The target was a dehydratase from Pseudomonadota.

Target sequence: MAYAFEDMAAGQHFDCGAYEVTRDEILEFARKYDPQPFHTDEAAATQTIYRGLIASGWHTCAVAMRRMYDGFLKNAAAIGSPGFGEIRFIKPVRPGDVLEVSFEVLDVTPSRSKPDRGAITTKTYVLNQKGELAVTIIATTMMLRRNIAE

Starting minibinder sequence: MSRREREPQDLDNDAEMEAVAERVLQHALAQQAARGKPLTEAFFESVEVQEIVAEEAYKYLAEKKGIGGFPSGLPEDVTDDAADRARERFEGKQ

Every structure and binding outcome here came from computation, and none was measured.

The first step put methionine in place of Pro71, in a binder loop. The variant was predicted to outperform the starting design. Proline had only grazed the target's Gln36, Gly57 and Phe89, whereas methionine settled against Trp58 and Phe89. Its long, flexible, nonpolar side chain probably reached aromatic surface that the compact proline ring could not. This design became the baseline, the best so far, on which further replacements were made.

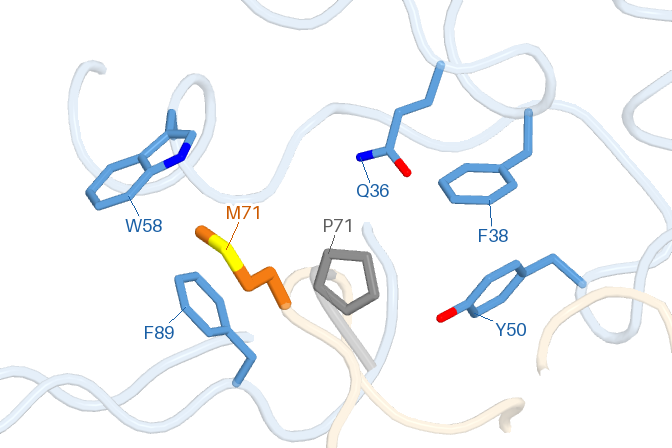
Methionine (orange) in place of the binder's Pro71 (gray), with target residues in blue, including Tyr50, Trp58 and Phe89. Dashes in these pictures mark polar contacts in a single prediction; the discussion ignores those that don't recur across predictions.

The second step tried arginine in place of Glu91, in the binder's fourth helix. The predicted effect on binding was about neutral. Neither side chain made a lasting contact with the target, which may be why even a reversal of charge mattered so little. The baseline kept its glutamate.

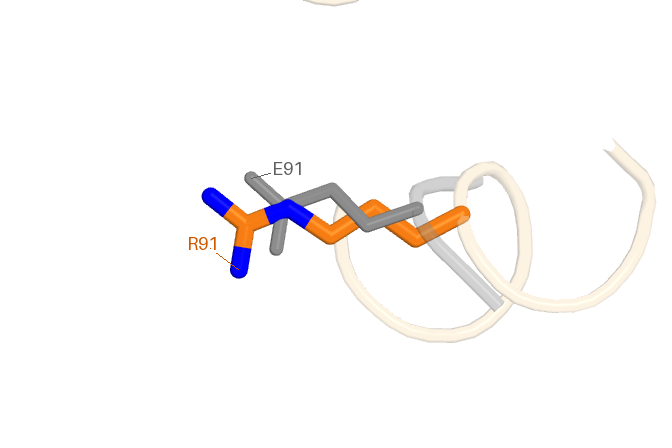
Arginine in place of the binder's Glu91, with no target residue near enough to show.

Next came tyrosine in place of both Gln50, in the binder's third helix, and Gly73, in the loop. For this variant, modelled binding deteriorated sharply. Gln50 had hydrogen-bonded to the backbone of the target's Gly131 and Leu133, while its replacement simply leaned on target Lys91. The tyrosine at 73 kept a backbone hydrogen bond to the target's own Tyr50, added a bond to Thr60 and pressed against a patch including Phe89, Ile90 and Pro92.

However, the binder shifted, and its Ser72 lost a hydrogen bond to target His39. The added bulk may have displaced the loop, though the two replacements could not be judged separately. Neither was kept.

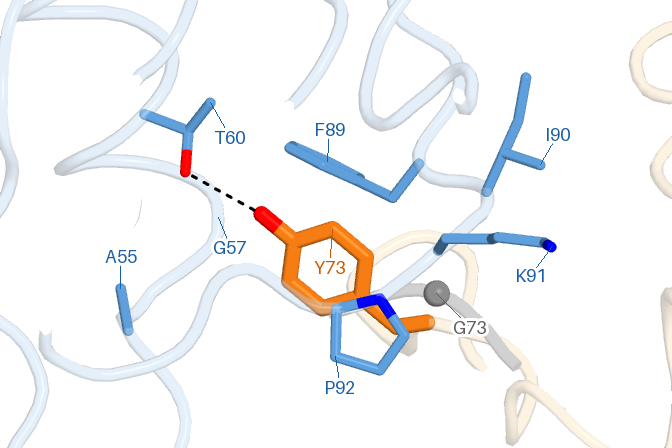
Tyrosine in place of the binder's Gly73, among target residues including Thr60, Phe89, Ile90 and Pro92.

Step four put proline in place of Leu74 in the binder loop. It was predicted to roughly match the baseline. Leucine had formed a backbone-to-backbone hydrogen bond with the target's Ile90, and proline, which has no amide hydrogen to donate, only brushed that area. Elsewhere, binder Ser72 traded its bond to target His39 for one to the backbone of Ala55, and binder Asp77 came to rest against target Arg51. Gains may have offset losses, and leucine stayed.

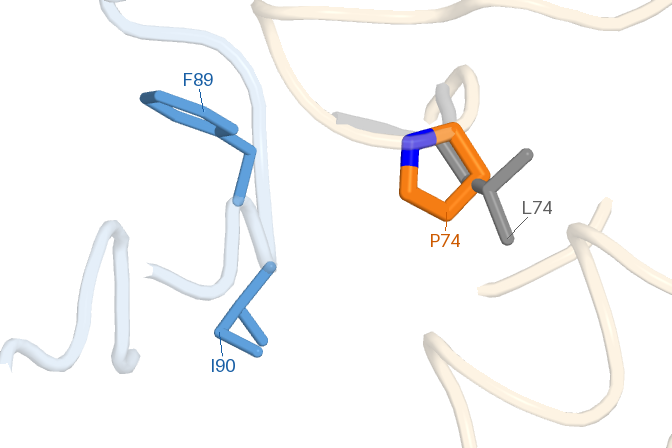
Proline in place of the binder's Leu74, beside target Phe89 and Ile90.

The fifth step tried leucine in place of Ala54, in the binder's third helix. The computed binding outlook was strongly negative. Alanine had sat against the target's Ile90. Leucine reached Arg88 and Phe89 as well, but binder Gln50 lost its hydrogen bond to the backbone of target Gly131. A larger side chain here probably nudged the helix out of its close fit, so touching more of the target brought no benefit. The baseline kept alanine.

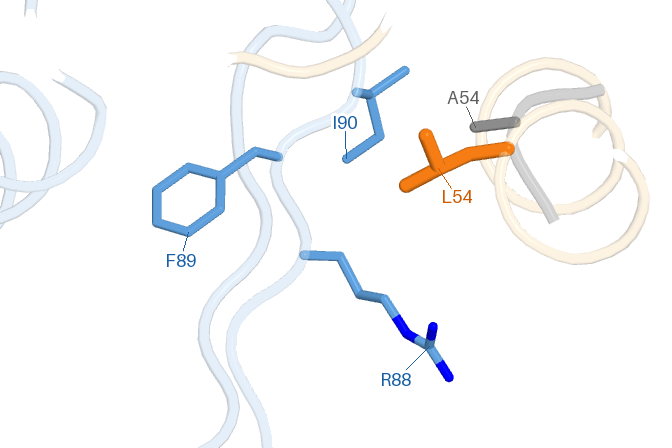
Leucine in place of the binder's Ala54, with target Arg88, Phe89 and Ile90.

Step six combined phenylalanine in place of Leu74, in the binder loop, with arginine in place of Glu76, in the fourth helix. Predicted binding fell steeply. In the baseline, Leu74 had supplied the backbone bond to target Ile90, while Glu76 lay against target Pro92 and formed a salt bridge with Arg94. The variant could not be placed reliably on the target, leaving no new contacts to interpret. Repulsion between the two arginines was a plausible cause, but phenylalanine may also have contributed. Both replacements were dropped.

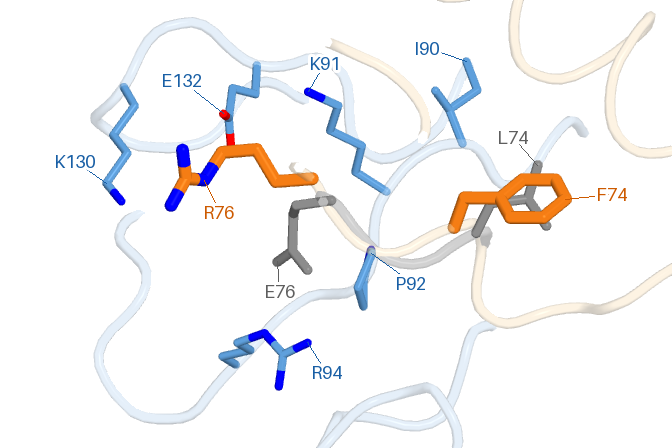
Phenylalanine and arginine in place of the binder's Leu74 and Glu76, near target Ile90, Pro92, Arg94 and Glu132.

The seventh step put glutamine in place of the binder's Glu76 and changed nothing else. It was predicted to underperform the baseline by a wide margin. Glutamine rested against the target's Lys91 and hydrogen-bonded to Glu132, whose negative charge had been close to that of the old glutamate. But the salt bridge to target Arg94 and the contact with Pro92 were gone. Since the two side chains are nearly the same size, the charge seemed to be what mattered, and glutamate stayed.

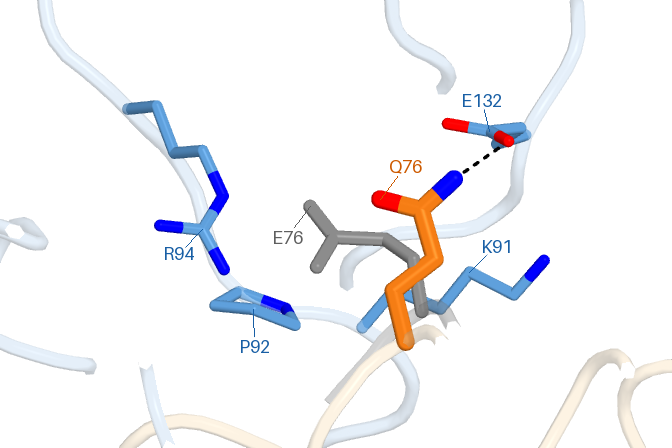
Glutamine in place of the binder's Glu76, with target Lys91, Pro92, Arg94 and Glu132.

Step eight paired glutamate in place of the binder's Ala54 with glutamine in place of Glu76. The outlook for binding, as modelled, was much poorer. No dependable bound arrangement emerged to compare with the old contacts at target Ile90, Pro92 and Arg94. A charged group would be expected to sit badly against isoleucine, but the glutamine had already been very costly alone, so the effect at 54 remained unclear. The pair was discarded.

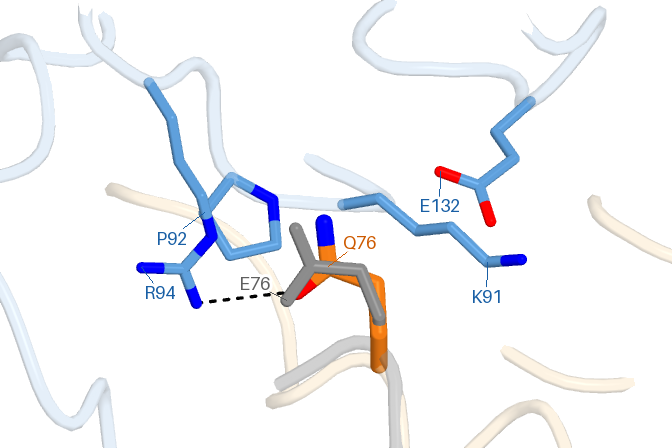
Glutamine in place of the binder's Glu76 in the paired variant, near target Lys91, Pro92, Arg94 and Glu132.

The ninth step changed two binder loops, with aspartate in place of Glu5 and histidine in place of Phe70. For this variant, predicted binding improved. Position 5 went from skimming the target's Ile49 to skimming Gln47. Phenylalanine had nestled against target Ile49, while histidine made only glancing contact with Ile49, Tyr50 and Phe89.

Those contacts did not explain the gain. A possible reason lay with binder Arg6, which now lay against target Gln47 and Arg51, despite sharing the latter's positive charge. Neither replacement could be credited alone, and both entered the baseline alongside Met71.

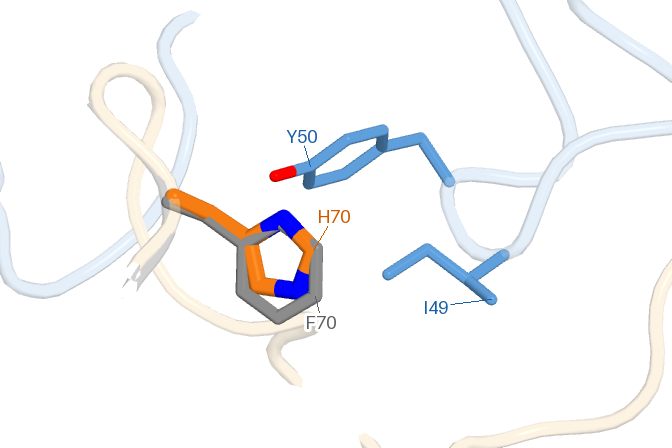
Histidine in place of the binder's Phe70, beside target Ile49 and Tyr50.

Step ten put glutamate in place of the binder's Gln50 and histidine in place of Ser72, in the loop. The variant was predicted to fall far short of the new baseline. Glutamate turned a hydrogen bond with target Lys91 into a salt bridge, but gave up the bond to the Gly131 backbone. Histidine exchanged serine's hydrogen bond to target His39 for contact with Phe38, Tyr50 and Ile54. The binder's Arg6 and Glu7 also lost contacts with target Gln47. Well-placed hydrogen bonds may have been worth more than the additions, and neither replacement was retained.

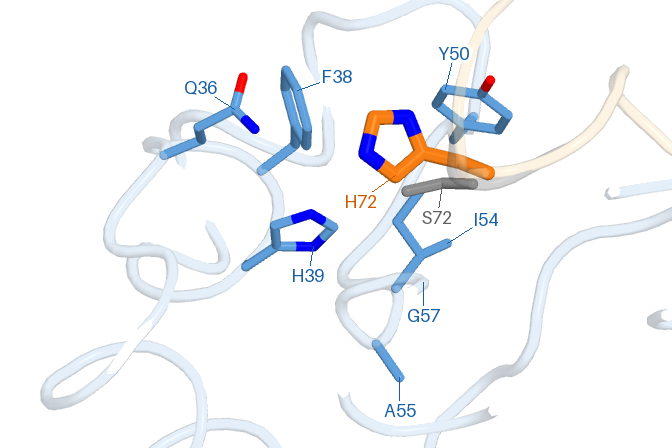
Histidine in place of the binder's Ser72, among target residues including Phe38, His39, Tyr50 and Ile54.

The eleventh step tried glutamine in place of Glu51, in the binder's third helix. The predicted effect on binding was negative. Glutamine preserved the fit against the target's Leu133 and Thr136, but the salt bridge to Lys123 became an ordinary hydrogen bond. Binder Arg6 also slipped away from target Gln47 and Arg51. A neutral amide was probably a weaker partner for the lysine, and the baseline kept Glu51.

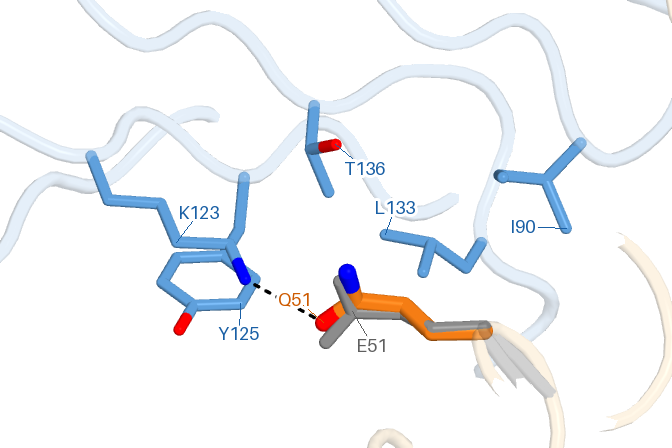
Glutamine in place of the binder's Glu51, near target Lys123, Leu133 and Thr136.

Step twelve put valine in place of the binder's Met71. Computed binding to the target weakened. Valine still met target Phe89 but no longer reached Trp58, and some contacts from binder Arg6 and Glu7 disappeared. Together with the original proline, this suggested that the position needed length as well as nonpolar character. Methionine stayed.

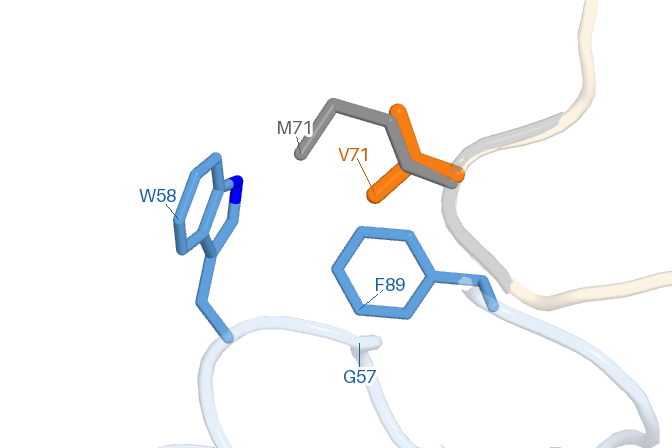
Valine in place of the binder's Met71, with target Gly57, Trp58 and Phe89.

The thirteenth step tried lysine in place of the binder's Glu51. It was predicted to trail the baseline badly. Glutamate had paired with target Lys123, whereas the lysine variant had no trustworthy position on the target. Two facing positive charges would be expected to repel. That reading fitted the whole series at this site, where negative fared best, neutral worse and positive much worse. The replacement was rejected.

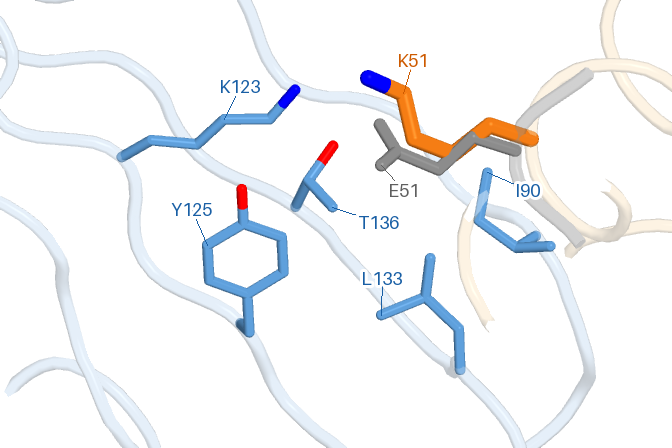
Lysine in place of the binder's Glu51, near target Lys123, Tyr125, Leu133 and Thr136.

Step fourteen brought leucine in place of Arg6 and asparagine in place of Ser72, both in binder loops. The modelled binding outlook was unfavorable. Leucine touched target Ile49 instead of Gln47 and Arg51, and neighboring binder Glu7 lost hydrogen bonds to the target backbone. Asparagine kept the bond to target His39 and added contact with Tyr50 and Ile54, while binder Asp77 gained a salt bridge to target Arg51. Loosening near the binder's N-terminus may have outweighed these gains, though neither replacement was tested alone. The baseline was unchanged.

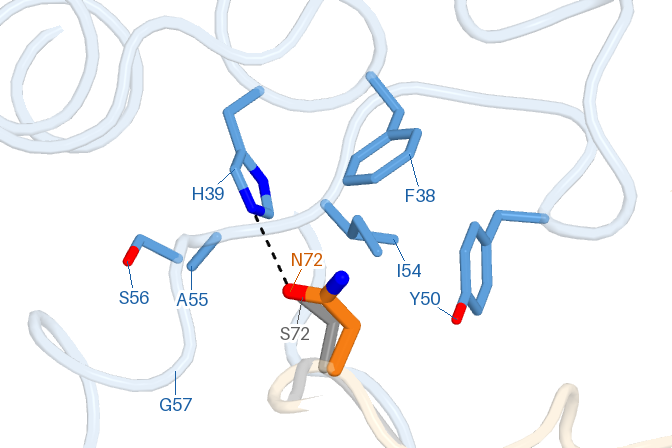
Asparagine in place of the binder's Ser72, with target residues including His39, Tyr50 and Ile54.

The fifteenth step combined leucine in place of Val47, in the binder's third helix, with histidine in place of Ser72. Binding was expected to deteriorate greatly. Valine had fitted against the target's Tyr125, Leu127 and Leu133, and leucine held only the first two. Histidine lay against target Phe38, His39, Tyr50 and Ile54 without serine's hydrogen bond, and binder Arg6 lost its packing. Both variants carrying His72 had now fared poorly, hinting that the ring was unwelcome, although each included another change. This pair was also set aside.

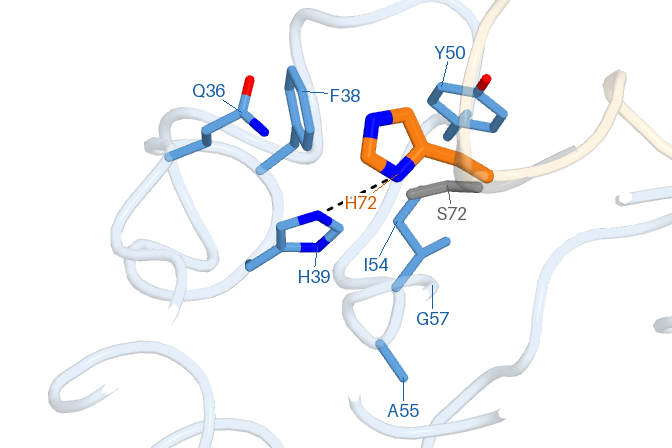
Histidine in place of the binder's Ser72, shown with target Phe38, His39, Tyr50 and Ile54.

Step sixteen put leucine in place of Asp5 and glutamate in place of Leu74, both in binder loops. The variant was predicted to rank far below the baseline. Asp5 had only brushed target Gln47, and Leu74 had bonded through its backbone to target Ile90. With no reliable placement for the variant, contacts could not explain the drop, and neither replacement was adopted.

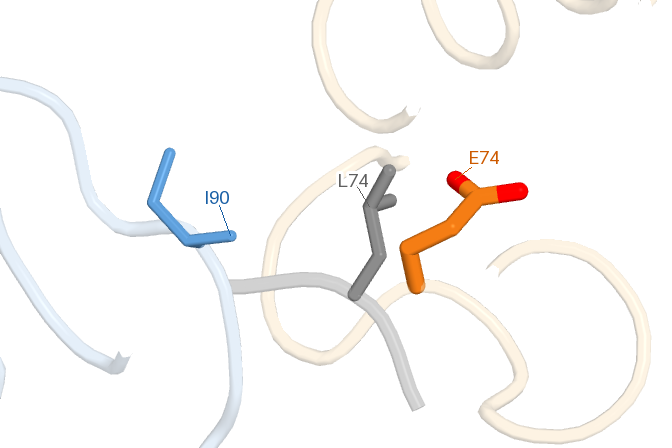
Glutamate in place of the binder's Leu74, beside target Ile90.

The best design overall was the baseline from step nine, with aspartate in place of Glu5, histidine in place of Phe70 and methionine in place of Pro71. Its predicted binding was far better than that of the starting design, and its interface was modelled with confidence.

Final sequence: MSRRDREPQDLDNDAEMEAVAERVLQHALAQQAARGKPLTEAFFESVEVQEIVAEEAYKYLAEKKGIGGHMSGLPEDVTDDAADRARERFEGKQ

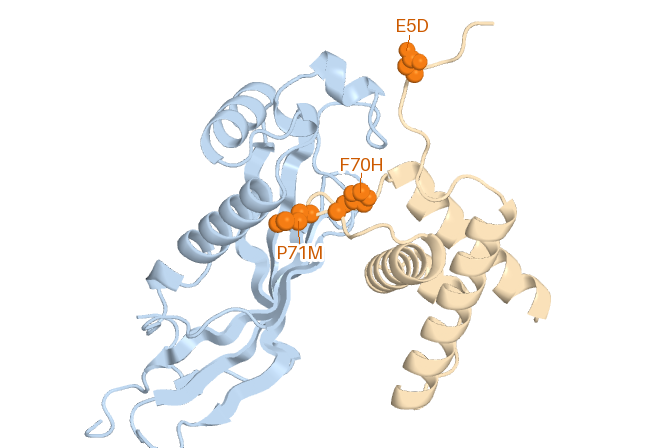
The whole final complex, with the target in pale blue, the binder in pale orange and the side chains that differ from the start as orange spheres.

Against this target, the predictions favored acidic side chains at binder positions 51 and 76, facing the target's Lys123 and Arg94. Even glutamine was a poorer choice at either site. They also favored a long nonpolar side chain at 71, spanning target Trp58 and Phe89, and a small one at 54, against target Ile90.

Support for other binder positions came from paired replacements and was less certain. The preferred design kept valine at 47 on a hydrophobic patch, glutamine at 50 bonding to the target backbone, serine at 72 bonding to target His39, and glycine at 73. Its Arg6 and Glu7 lay along the target loop around Gln47 to Arg51. Binder Leu74 made its contact through the backbone and tolerated proline. The predictions argued against removing or reversing the key negative charges, and against adding bulk where it cost existing hydrogen bonds, even when the larger side chain touched more of the target.